Side-chain swaps in a helical minibinder against an ArsR family regulator

The target was a DNA-binding transcriptional regulator of the ArsR family. Its site was a long, mostly helical surface of hydrophobic side chains bordered by charged ones, ending in a loop. The binder was a 69-residue chain with two helices. All structures and binding changes were computed from modelled interfaces, and none was measured.

Target sequence: MPTRAKDSAADQLFGALANPTRRDILDLLLDGERSAGEIAARFAMSRPSVSEHLRALRDAGLVAERAAGRQVFYALVPEPWTELRDWLAPHERFWRERMRRLRATLDALPDDQEPGAEPHDHSADDHSPADQSSHDPETDRT

Starting binder: MSKKLKKEFKKTLKTANKTFDILNEKLKKSKSEKDTIKILIDYVGPLVEIEADLQAIEQGIKEYLEANQ

The predicted pose of the binder on its target:
Amino acid sequence: MPTRAKDSAADQLFGALANPTRRDILDLLLDGERSAGEIAARFAMSRPSVSEHLRALRDAGLVAERAAGRQVFYALVPEPWTELRDWLAPHERFWRERMRRLRATLDALPDDQEPGAEPHDHSADDHSPADQSSHDPETDRT
Amino acid sequence: MSKKLKKEFKKTLKTANKTFDILNEKLKKSKSEKDTIKILIDYVGPLVEIEADLQAIEQGIKEYLEANQ
């Protein structure tokens, strides 16, 4: 029973990337290859912890090992990022449709508000047309 | 209950629209593979959070319907 979109490649990539430490490691690797020791020193992490993150990234195809003399260096693998980018456009359309359906479902729920909740007269008078001009304090679109 | 879900949905919708708008603009303006990868690294976290929020809202709707139907 699918509870979420099961885009196999993207799902695996998002799983690996959901951890902020792994994203920081990848950000470091954008500037060049690093050994596990360099990564550990940069983030003040234990070597076993770094190795676990690098293993997760390697298993997702996001980093590769490169032997250089006596050391092993880790480099960012660029190809999965093209796949992730290409996934985003159709996924955005899917999210928009999903959000549209959620809104329709929520609007259809009984607004079973207890007496303390104001139904539609709530202070949402603030959604009055005047507030459409709230956009762009900066850009103002002139 | 349903008011809370509606409120969470409005917040999530606003965040998602903003996040995708900015992400798409940055990706269109990207001029290198490295720049594109940097943008994606920066935006995966927000996207994961939006997905989690949508899933929580969907789960809340299911629980509400089961409890009231």
């Amino acid at each position: 029973m699918p509870t979420r979109a099961k885009d196999s490649a993207a799902d695996q990539l998002f799983g690996a990337l959901a951890n902020p430490t792994r994203r920081d490691i990848l950000d470091l690797l954008l500037d060049g290859e690093r050994s596990a020791g360099e990564i550990a020193a940069r983030f003040a992490m234990s070597r076993p912890s770094v190795s676990e993150h690098l293993r997760a990234l390697r298993d997702a195809g996001l980093v590769a090992e490169r032997a250089a003399g006596r050391q092993v260096f880790y480099a960012l693998v660029p190809e999965p990022w093209t796949e992730l980018r290409d996934w985003l456009a159709p996924h955005e359309r899917f999210w928009r449709e999903r959000m549209r359906r959620l809104r329709a479902t929520l609007d259809a729920l009984p607004d079973d508000q207890e007496p303390g909740a104001e139904p539609h007269d709530h202070s949402a008078d603030d959604h009055s047309p005047a507030d459409q001009s709230s956009h762009d304090p900066e850009t103002d679109r002139t | 209950m349903s008011k809370k879900l509606k409120k969470e949905f409005k917040k999530t919708l606003k965040t998602a629209n903003k996040t995708f708008d900015i992400l798409n603009e940055k990706l269109k303006k990207s001029k290198s593979e490295k720049d594109t990868i940097k943008i994606l690294i920066d935006y995966v976290g927000p996207l994961v959070e939006i997905e989690a929020d949508l899933q929580a809202i969907e789960q809340g709707i299911k629980e509400y319907l089961e409890a009231n139907q």

The binder's first helix lay along target Glu92 to Leu106. Its second ran from target Leu30 and Trp81, past Phe14 and Trp95, to Leu109. Each candidate was built on the incumbent, the best design up to that point.

With p.Thr15Glu/p.Glu33Gln/p.Leu47Ala/p.Gln69Ser in place, predicted binding was stronger than for the starting design. Binder Leu47 had packed against target Phe14 and Trp95, whereas alanine kept only Phe14. Positions 15 and 69 stayed off the target, and 33 still grazed target Pro78. Elsewhere, binder Met1 gained packing on target Leu109 and backbone hydrogen bonds to Pro110 and Asp112, while binder Phe9 lost several contacts. A smaller residue at 47 may have let the helices settle differently, though no swap was isolated. All four were carried forward.

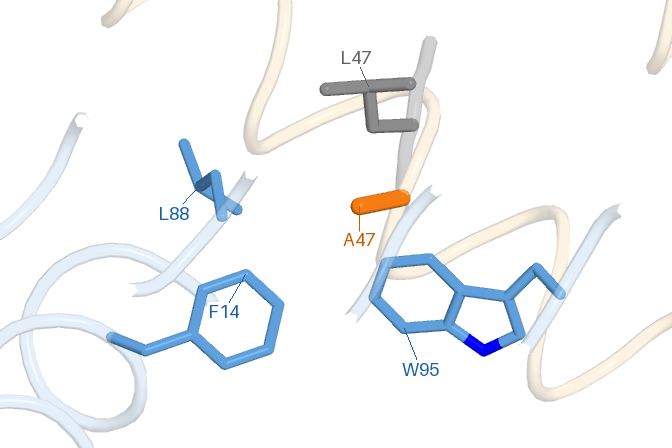
The p.Leu47Ala swap beside target Phe14, Leu88 and Trp95, with the old side chain gray, the new one orange and target residues blue. These views use one predicted model apiece and draw its polar contacts as dashes; only those that persist from model to model count as bonds in the text.

Candidate p.Leu27Ile/p.Lys34Met/p.Leu54Met/p.Ile61Phe behaved in the model as a severely compromised binder. In the second helix, Met54 lacked leucine's contact with target Trp95, and Phe61 lacked isoleucine's contact with target Leu106. Binder Ile27 leaned more firmly on target Arg85, and Met34 only brushed the surface. The replacements at 54 and 61 were still hydrophobic, which suggested that shape mattered too. The incumbent stayed.

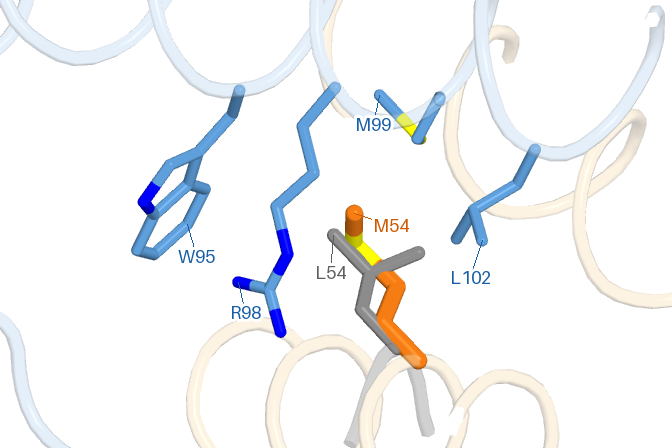
The p.Leu54Met swap with target Trp95, Arg98, Met99 and Leu102.

The p.Phe9Tyr/p.Phe20Thr/p.Leu27Arg/p.Leu54Gln variant was predicted to be a far worse binder than the incumbent and was dropped. Binder Phe20 had covered target Glu92, Trp95, Arg96 and Met99, but the small threonine reached only Glu92. Gln54 lost target Trp95, and Arg27 made only glancing contact. Tyr9 packed more widely and hydrogen-bonded to the backbone of target Met99, yet the binder shifted and Met1 left the target loop. Lost hydrophobic cover around target Trp95 plausibly contributed.

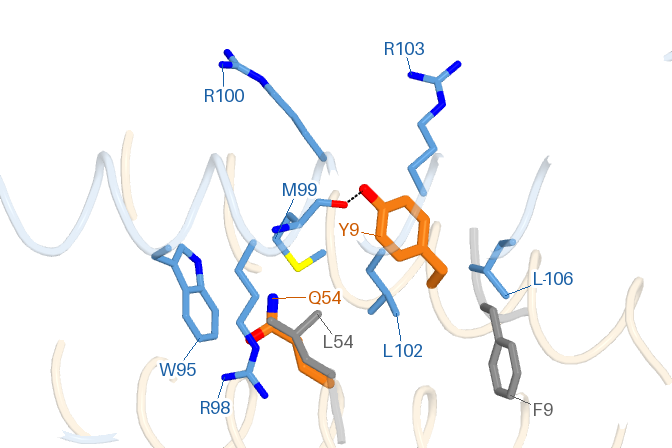
The p.Leu54Gln and p.Phe9Tyr swaps near target Trp95, Arg98, Met99, Leu102, Arg103 and Leu106.

With p.Glu8Gln/p.Ala16Gly/p.Gly60Ala/p.Leu65Arg, modelled binding was much weaker, so the incumbent stood. Binder Gly16 gave up alanine's packing on target Met99, and Arg65 lost a faint touch on target Leu109. Positions 8 and 60 had no lasting contact before or after. The binder moved and Met1 again let go of the loop, but the small local changes did not explain so large a drop.

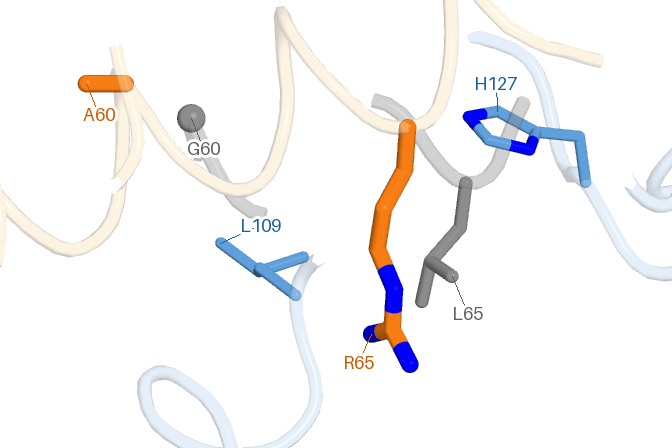
The p.Leu65Arg and p.Gly60Ala swaps with target Leu109 and His127.

Candidate p.Lys11Glu/p.Pro46Ala behaved as an improved binder in the prediction. Neither position held a steady contact with the target in either form, and binder Ser2 even lost a hydrogen bond to target Asp112, so contacts did not account for the gain. Proline lacks the backbone NH that a helix uses for hydrogen bonding, and alanine may have steadied the second helix. Glu11 might also have eased repulsion in the lysine-rich first helix. The pair was kept, making this the new incumbent.

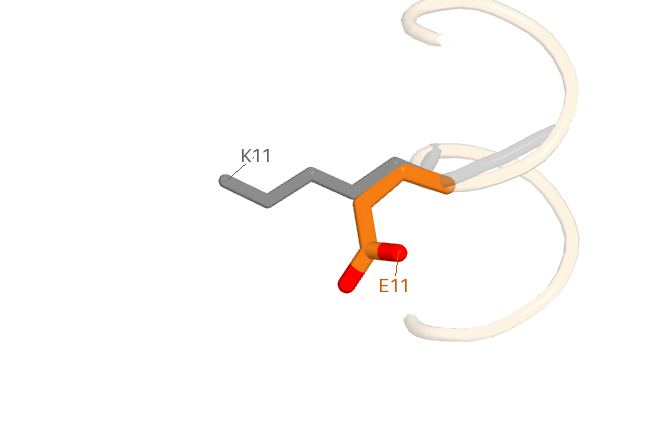
The p.Lys11Glu swap, with no target residue near enough to be drawn.

The p.Phe20Arg/p.Ile57Val variant was computed to bind worse than the incumbent and was set aside. Binder Arg20 formed a salt bridge with target Glu92, but lost the ring's packing on Trp95 and Met99 and brought positive charge close to Arg96. Binder Asn17 and Asp21 both lost their polar links to that arginine. Val57 touched target Leu102 as isoleucine had. The new ion pair seemed a poor trade for an aromatic ring.

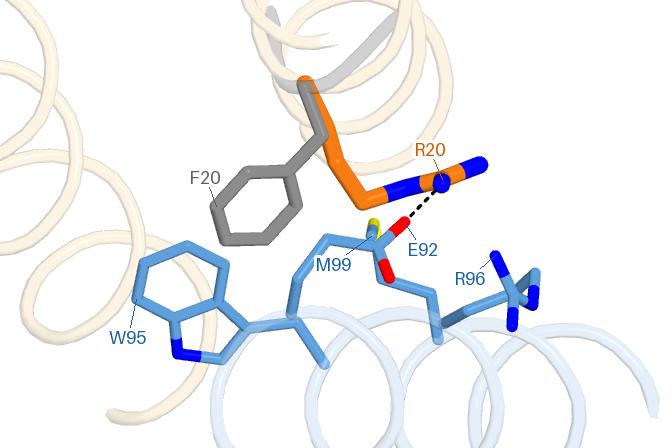
The p.Phe20Arg swap among target Glu92, Trp95, Arg96 and Met99.

With p.Ala16Gly/p.Ser32Gly/p.Glu63Asp/p.Leu65Arg in place, expected binding was about the same as for the incumbent, which was retained. Binder Gly16 loosened the contact with target Met99, Arg65 grazed target Thr105 and Leu109, and positions 32 and 63 remained clear. Gly16 and Arg65 were thus tolerated here. Their earlier poor showing probably depended on the accompanying swaps or on the older background, which still held Lys11 and Pro46.

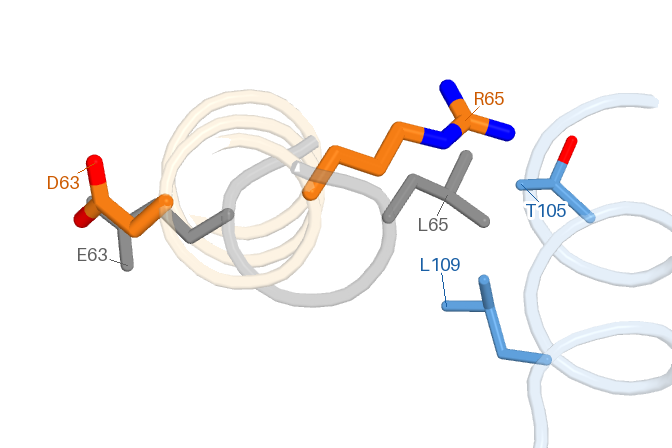
The p.Leu65Arg and p.Glu63Asp swaps with target Thr105 and Leu109.

Candidate p.Lys10Glu/p.Leu13His/p.Asn17Arg/p.Gly45Leu was modelled as a badly compromised binder and was discarded. Binder Glu10 turned a like-charge approach to target Arg103 into a salt bridge, but gave up lysine's bridge to Asp107 and its packing. His13 kept only target Met99, where leucine had also reached Leu102 and Arg103. Arg17 lost asparagine's hydrogen bond to target Arg96, a neighbour it would tend to repel. Leu45 added packing on target Arg23, apparently too little to offset the thinning along the first helix.

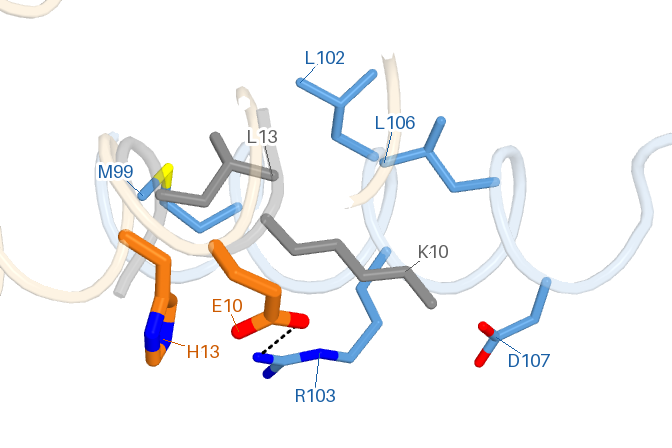
The p.Lys10Glu and p.Leu13His swaps facing target Met99, Leu102, Arg103, Leu106 and Asp107.

The p.Thr36Ile/p.Leu40Arg/p.Val44Leu/p.Glu51Lys variant was a far worse predicted binder and was not kept. It could not be placed reliably on the target, so only the old contacts offered clues. Binder Leu40 had rested on target Trp81 and Arg85, Val44 on Phe14, Leu17 and Leu84, and Thr36 lightly on Arg85. Binder Glu51 had hydrogen-bonded to target Trp95 and paired with Arg98. Positive charges at 40 and 51 could have been repelled by those arginines, and leucine may have crowded the space at 44.

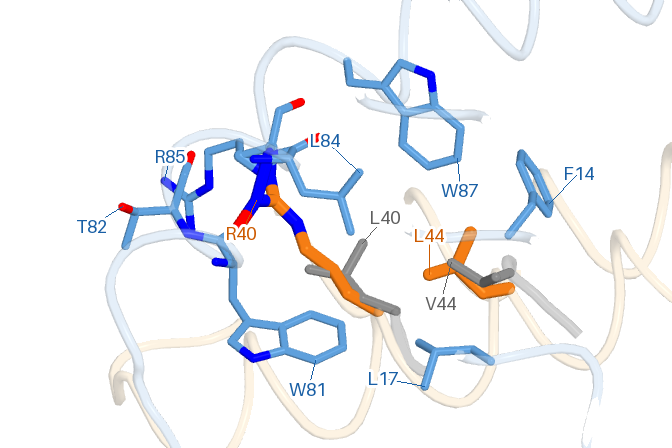
The p.Val44Leu and p.Leu40Arg swaps with target Phe14, Leu17, Trp81, Leu84 and Arg85.

With p.Asn17Ile/p.Ile41Tyr/p.Tyr43Gly/p.Leu54Glu, computed binding fell far below that of the incumbent, which stayed. Binder Tyr41 touched more of the target than isoleucine had and hydrogen-bonded to Asp27, while Glu54 added a salt bridge with target Arg98. However, Gly43 erased tyrosine's packing on target Leu88 and Glu92 and its hydrogen bond to the latter, and Ile17 could not hydrogen-bond to target Arg96. Those losses, a flexible glycine in mid-helix and a charge beside target Met99 and Leu102 may have outweighed the additions.

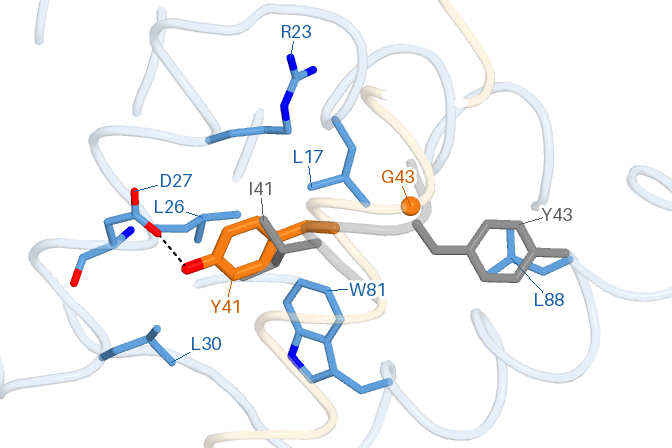
The p.Ile41Tyr and p.Tyr43Gly swaps near target Arg23, Leu26, Asp27, Leu30, Trp81 and Leu88.

Candidate p.Lys31Ser/p.Gln33Glu was predicted to be equivalent to the incumbent and was not adopted. Binder position 31, in the connecting loop, stayed off the target, and Glu33 sat more closely on target Pro78 than glutamine had. Since this restored the original residue at 33, that position was unlikely to have driven the earlier gain.

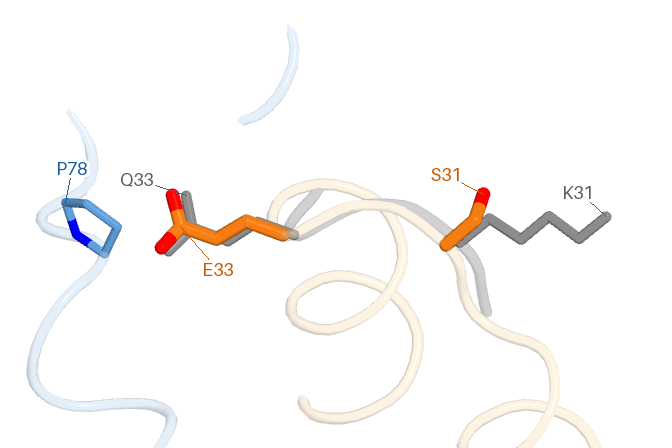
The p.Gln33Glu and p.Lys31Ser swaps with target Pro78.

The p.Ser2Asn/p.Ile41Glu/p.Tyr43Val/p.Tyr64Asn variant was a much worse binder in the model and was dropped. Binder Glu41 lost isoleucine's packing on target Arg23 and Leu26 and placed a negative charge near Asp27, a likely source of repulsion. Val43 kept target Leu88 but not Glu92, and Asn64 kept target Leu109 but not Pro110. Asn2 engaged the target loop, although binder Met1 released it.

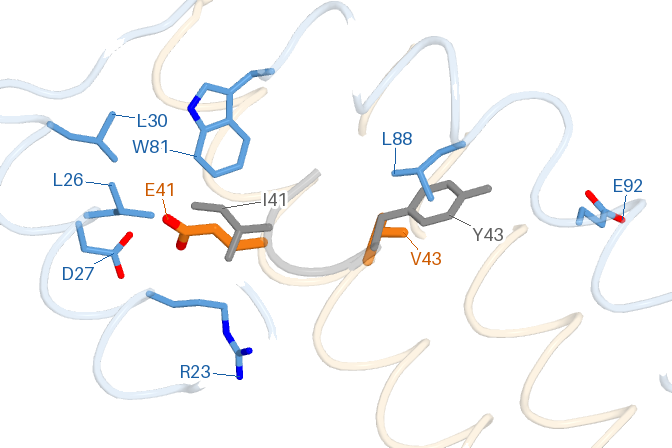
The p.Ile41Glu and p.Tyr43Val swaps near target Arg23, Leu26, Asp27, Trp81, Leu88 and Glu92.

With p.Leu13Tyr/p.Ala47Glu in place, predicted binding was far weaker, and the incumbent held. Binder Tyr13, like histidine before it, retained only target Met99. Ala47, which in this incumbent touched target Phe14 and Trp95, became a glutamate that hydrogen-bonded to His91 but lost Trp95. Binder Ser2 replaced Met1 at the target loop. A poorly fitting ring at 13 and a charge in the aromatic patch at 47 were both plausible causes.

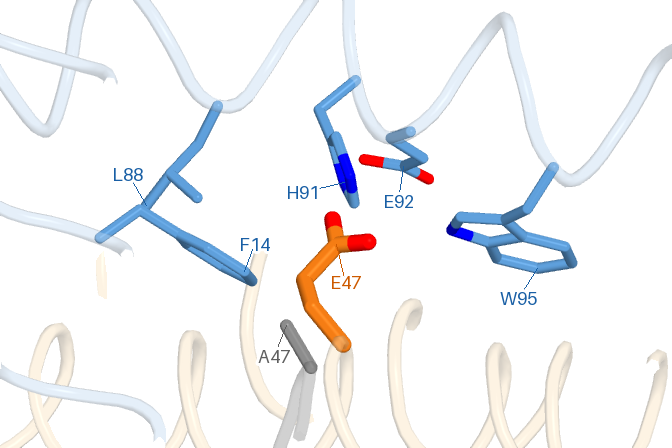
The p.Ala47Glu swap with target Phe14, Leu88, His91, Glu92 and Trp95.

Candidate p.Ala16Phe/p.Thr36Arg behaved as a heavily compromised binder in the calculation and was discarded. Binder Phe16 reached target Trp95 and Arg96 as well as Met99, but the binder was displaced and Met1 lost the loop. Arg36 brought like charge to target Arg85, which threonine had only skimmed. The ring may have wedged the helix out of position, with repulsion adding to the cost.

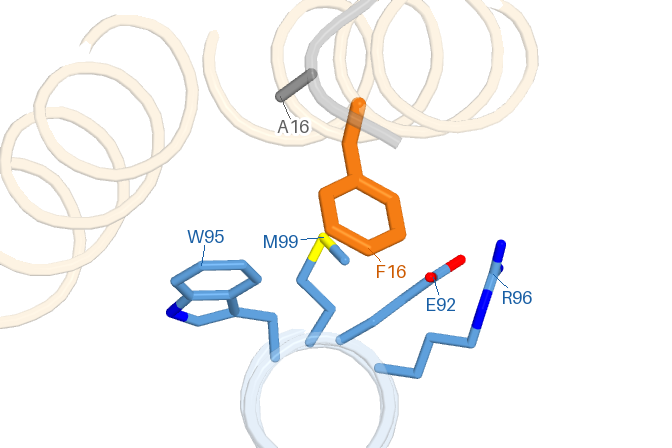
The p.Ala16Phe swap against target Glu92, Trp95, Arg96 and Met99.

The p.Lys3Ala/p.Lys34Asn variant was expected to bind about as well as the incumbent, which remained. Binder position 3 grazed target Asp111 either way. Asn34 kept the packing on target Leu30 and exchanged lysine's salt bridge with Asp31 for a hydrogen bond to the Leu30 backbone. That bridge therefore looked replaceable.

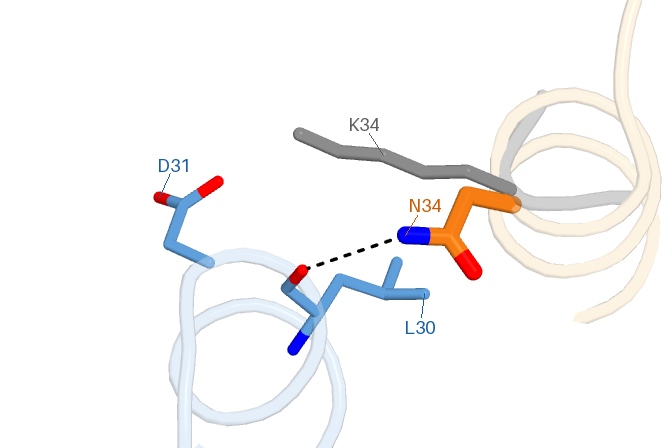
The p.Lys34Asn swap beside target Leu30 and Asp31.

With p.Ala16Val/p.Phe20His, modelled binding was weaker, and neither swap was kept. Binder Val16 still packed on target Met99, while His20 kept Glu92, Trp95 and Met99 but lost Arg96. Despite some new contacts elsewhere, hydrogen bonds disappeared from binder Asn17 to target Arg96 and from binder Asn24 and Tyr43 to target Glu92. A smaller, more polar ring next to a bulkier residue at 16 may have unsettled this network.

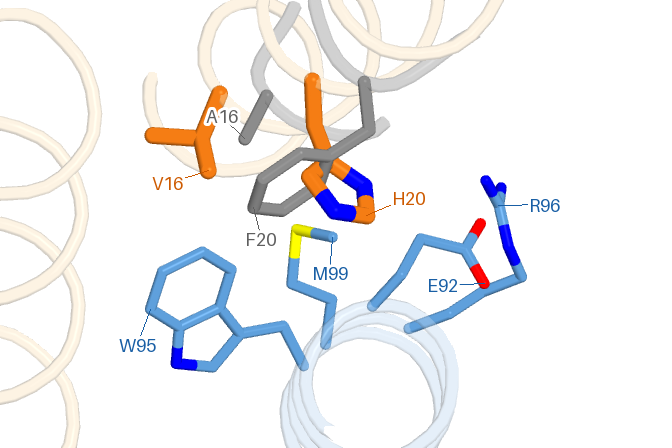
The p.Phe20His and p.Ala16Val swaps with target Glu92, Trp95, Arg96 and Met99.

Candidate p.Leu23Phe/p.Asp53Asn behaved as the incumbent's equal in the prediction and was not carried forward. Neither binder position engaged the target steadily before or after, consistent with the lack of change.

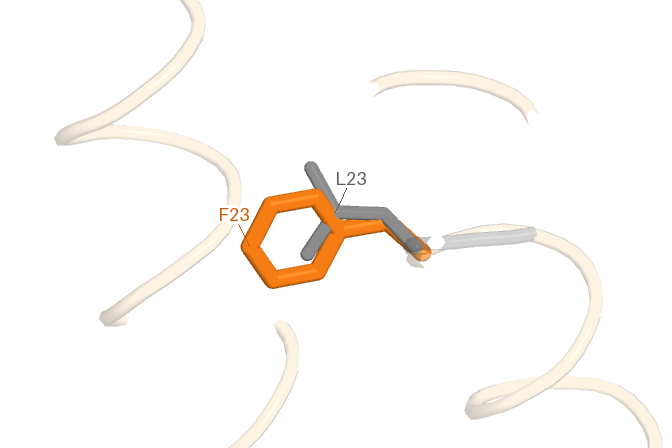
The p.Leu23Phe swap, with no target residue close enough to show.

The best design overall was p.Lys11Glu/p.Thr15Glu/p.Glu33Gln/p.Pro46Ala/p.Leu47Ala/p.Gln69Ser. It was predicted to bind far better than the start, with a confidently modelled interface.

Final binder: MSKKLKKEFKETLKEANKTFDILNEKLKKSKSQKDTIKILIDYVGAAVEIEADLQAIEQGIKEYLEANS

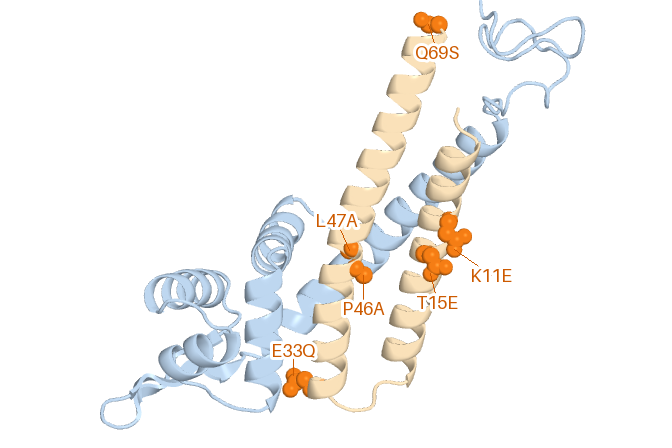
The whole final complex, with the target pale blue, the binder pale orange and side chains that differ from the start as orange spheres.

Although swaps were never tested singly, the predictions favored a well-fitted hydrophobic strip. On the binder's first helix, this meant leucine at 13, a small residue at 16 and phenylalanine at 20, covering target Met99 and its neighbours. On the second, it meant aliphatic Leu40, Ile41 and Val44 around target Trp81 and Leu17, a small nonpolar Ala47 by Phe14, and Leu54 and Ile61 along Leu102 and Leu106. The favored polar partners were binder Asn17 for target Arg96, Tyr43 for Glu92, and Glu51 for Trp95 and Arg98, while binder Met1 and Tyr64 held the target loop. Alanine rather than proline at 46 accompanied a predicted gain, and peripheral positions such as 3, 31, 53 and 63 tolerated change. The predictions disfavored rings at 13 and 16, charges within the hydrophobic strip, and like charges facing target Asp27, Arg85, Arg96 or Arg98, even in candidates that made new contacts elsewhere.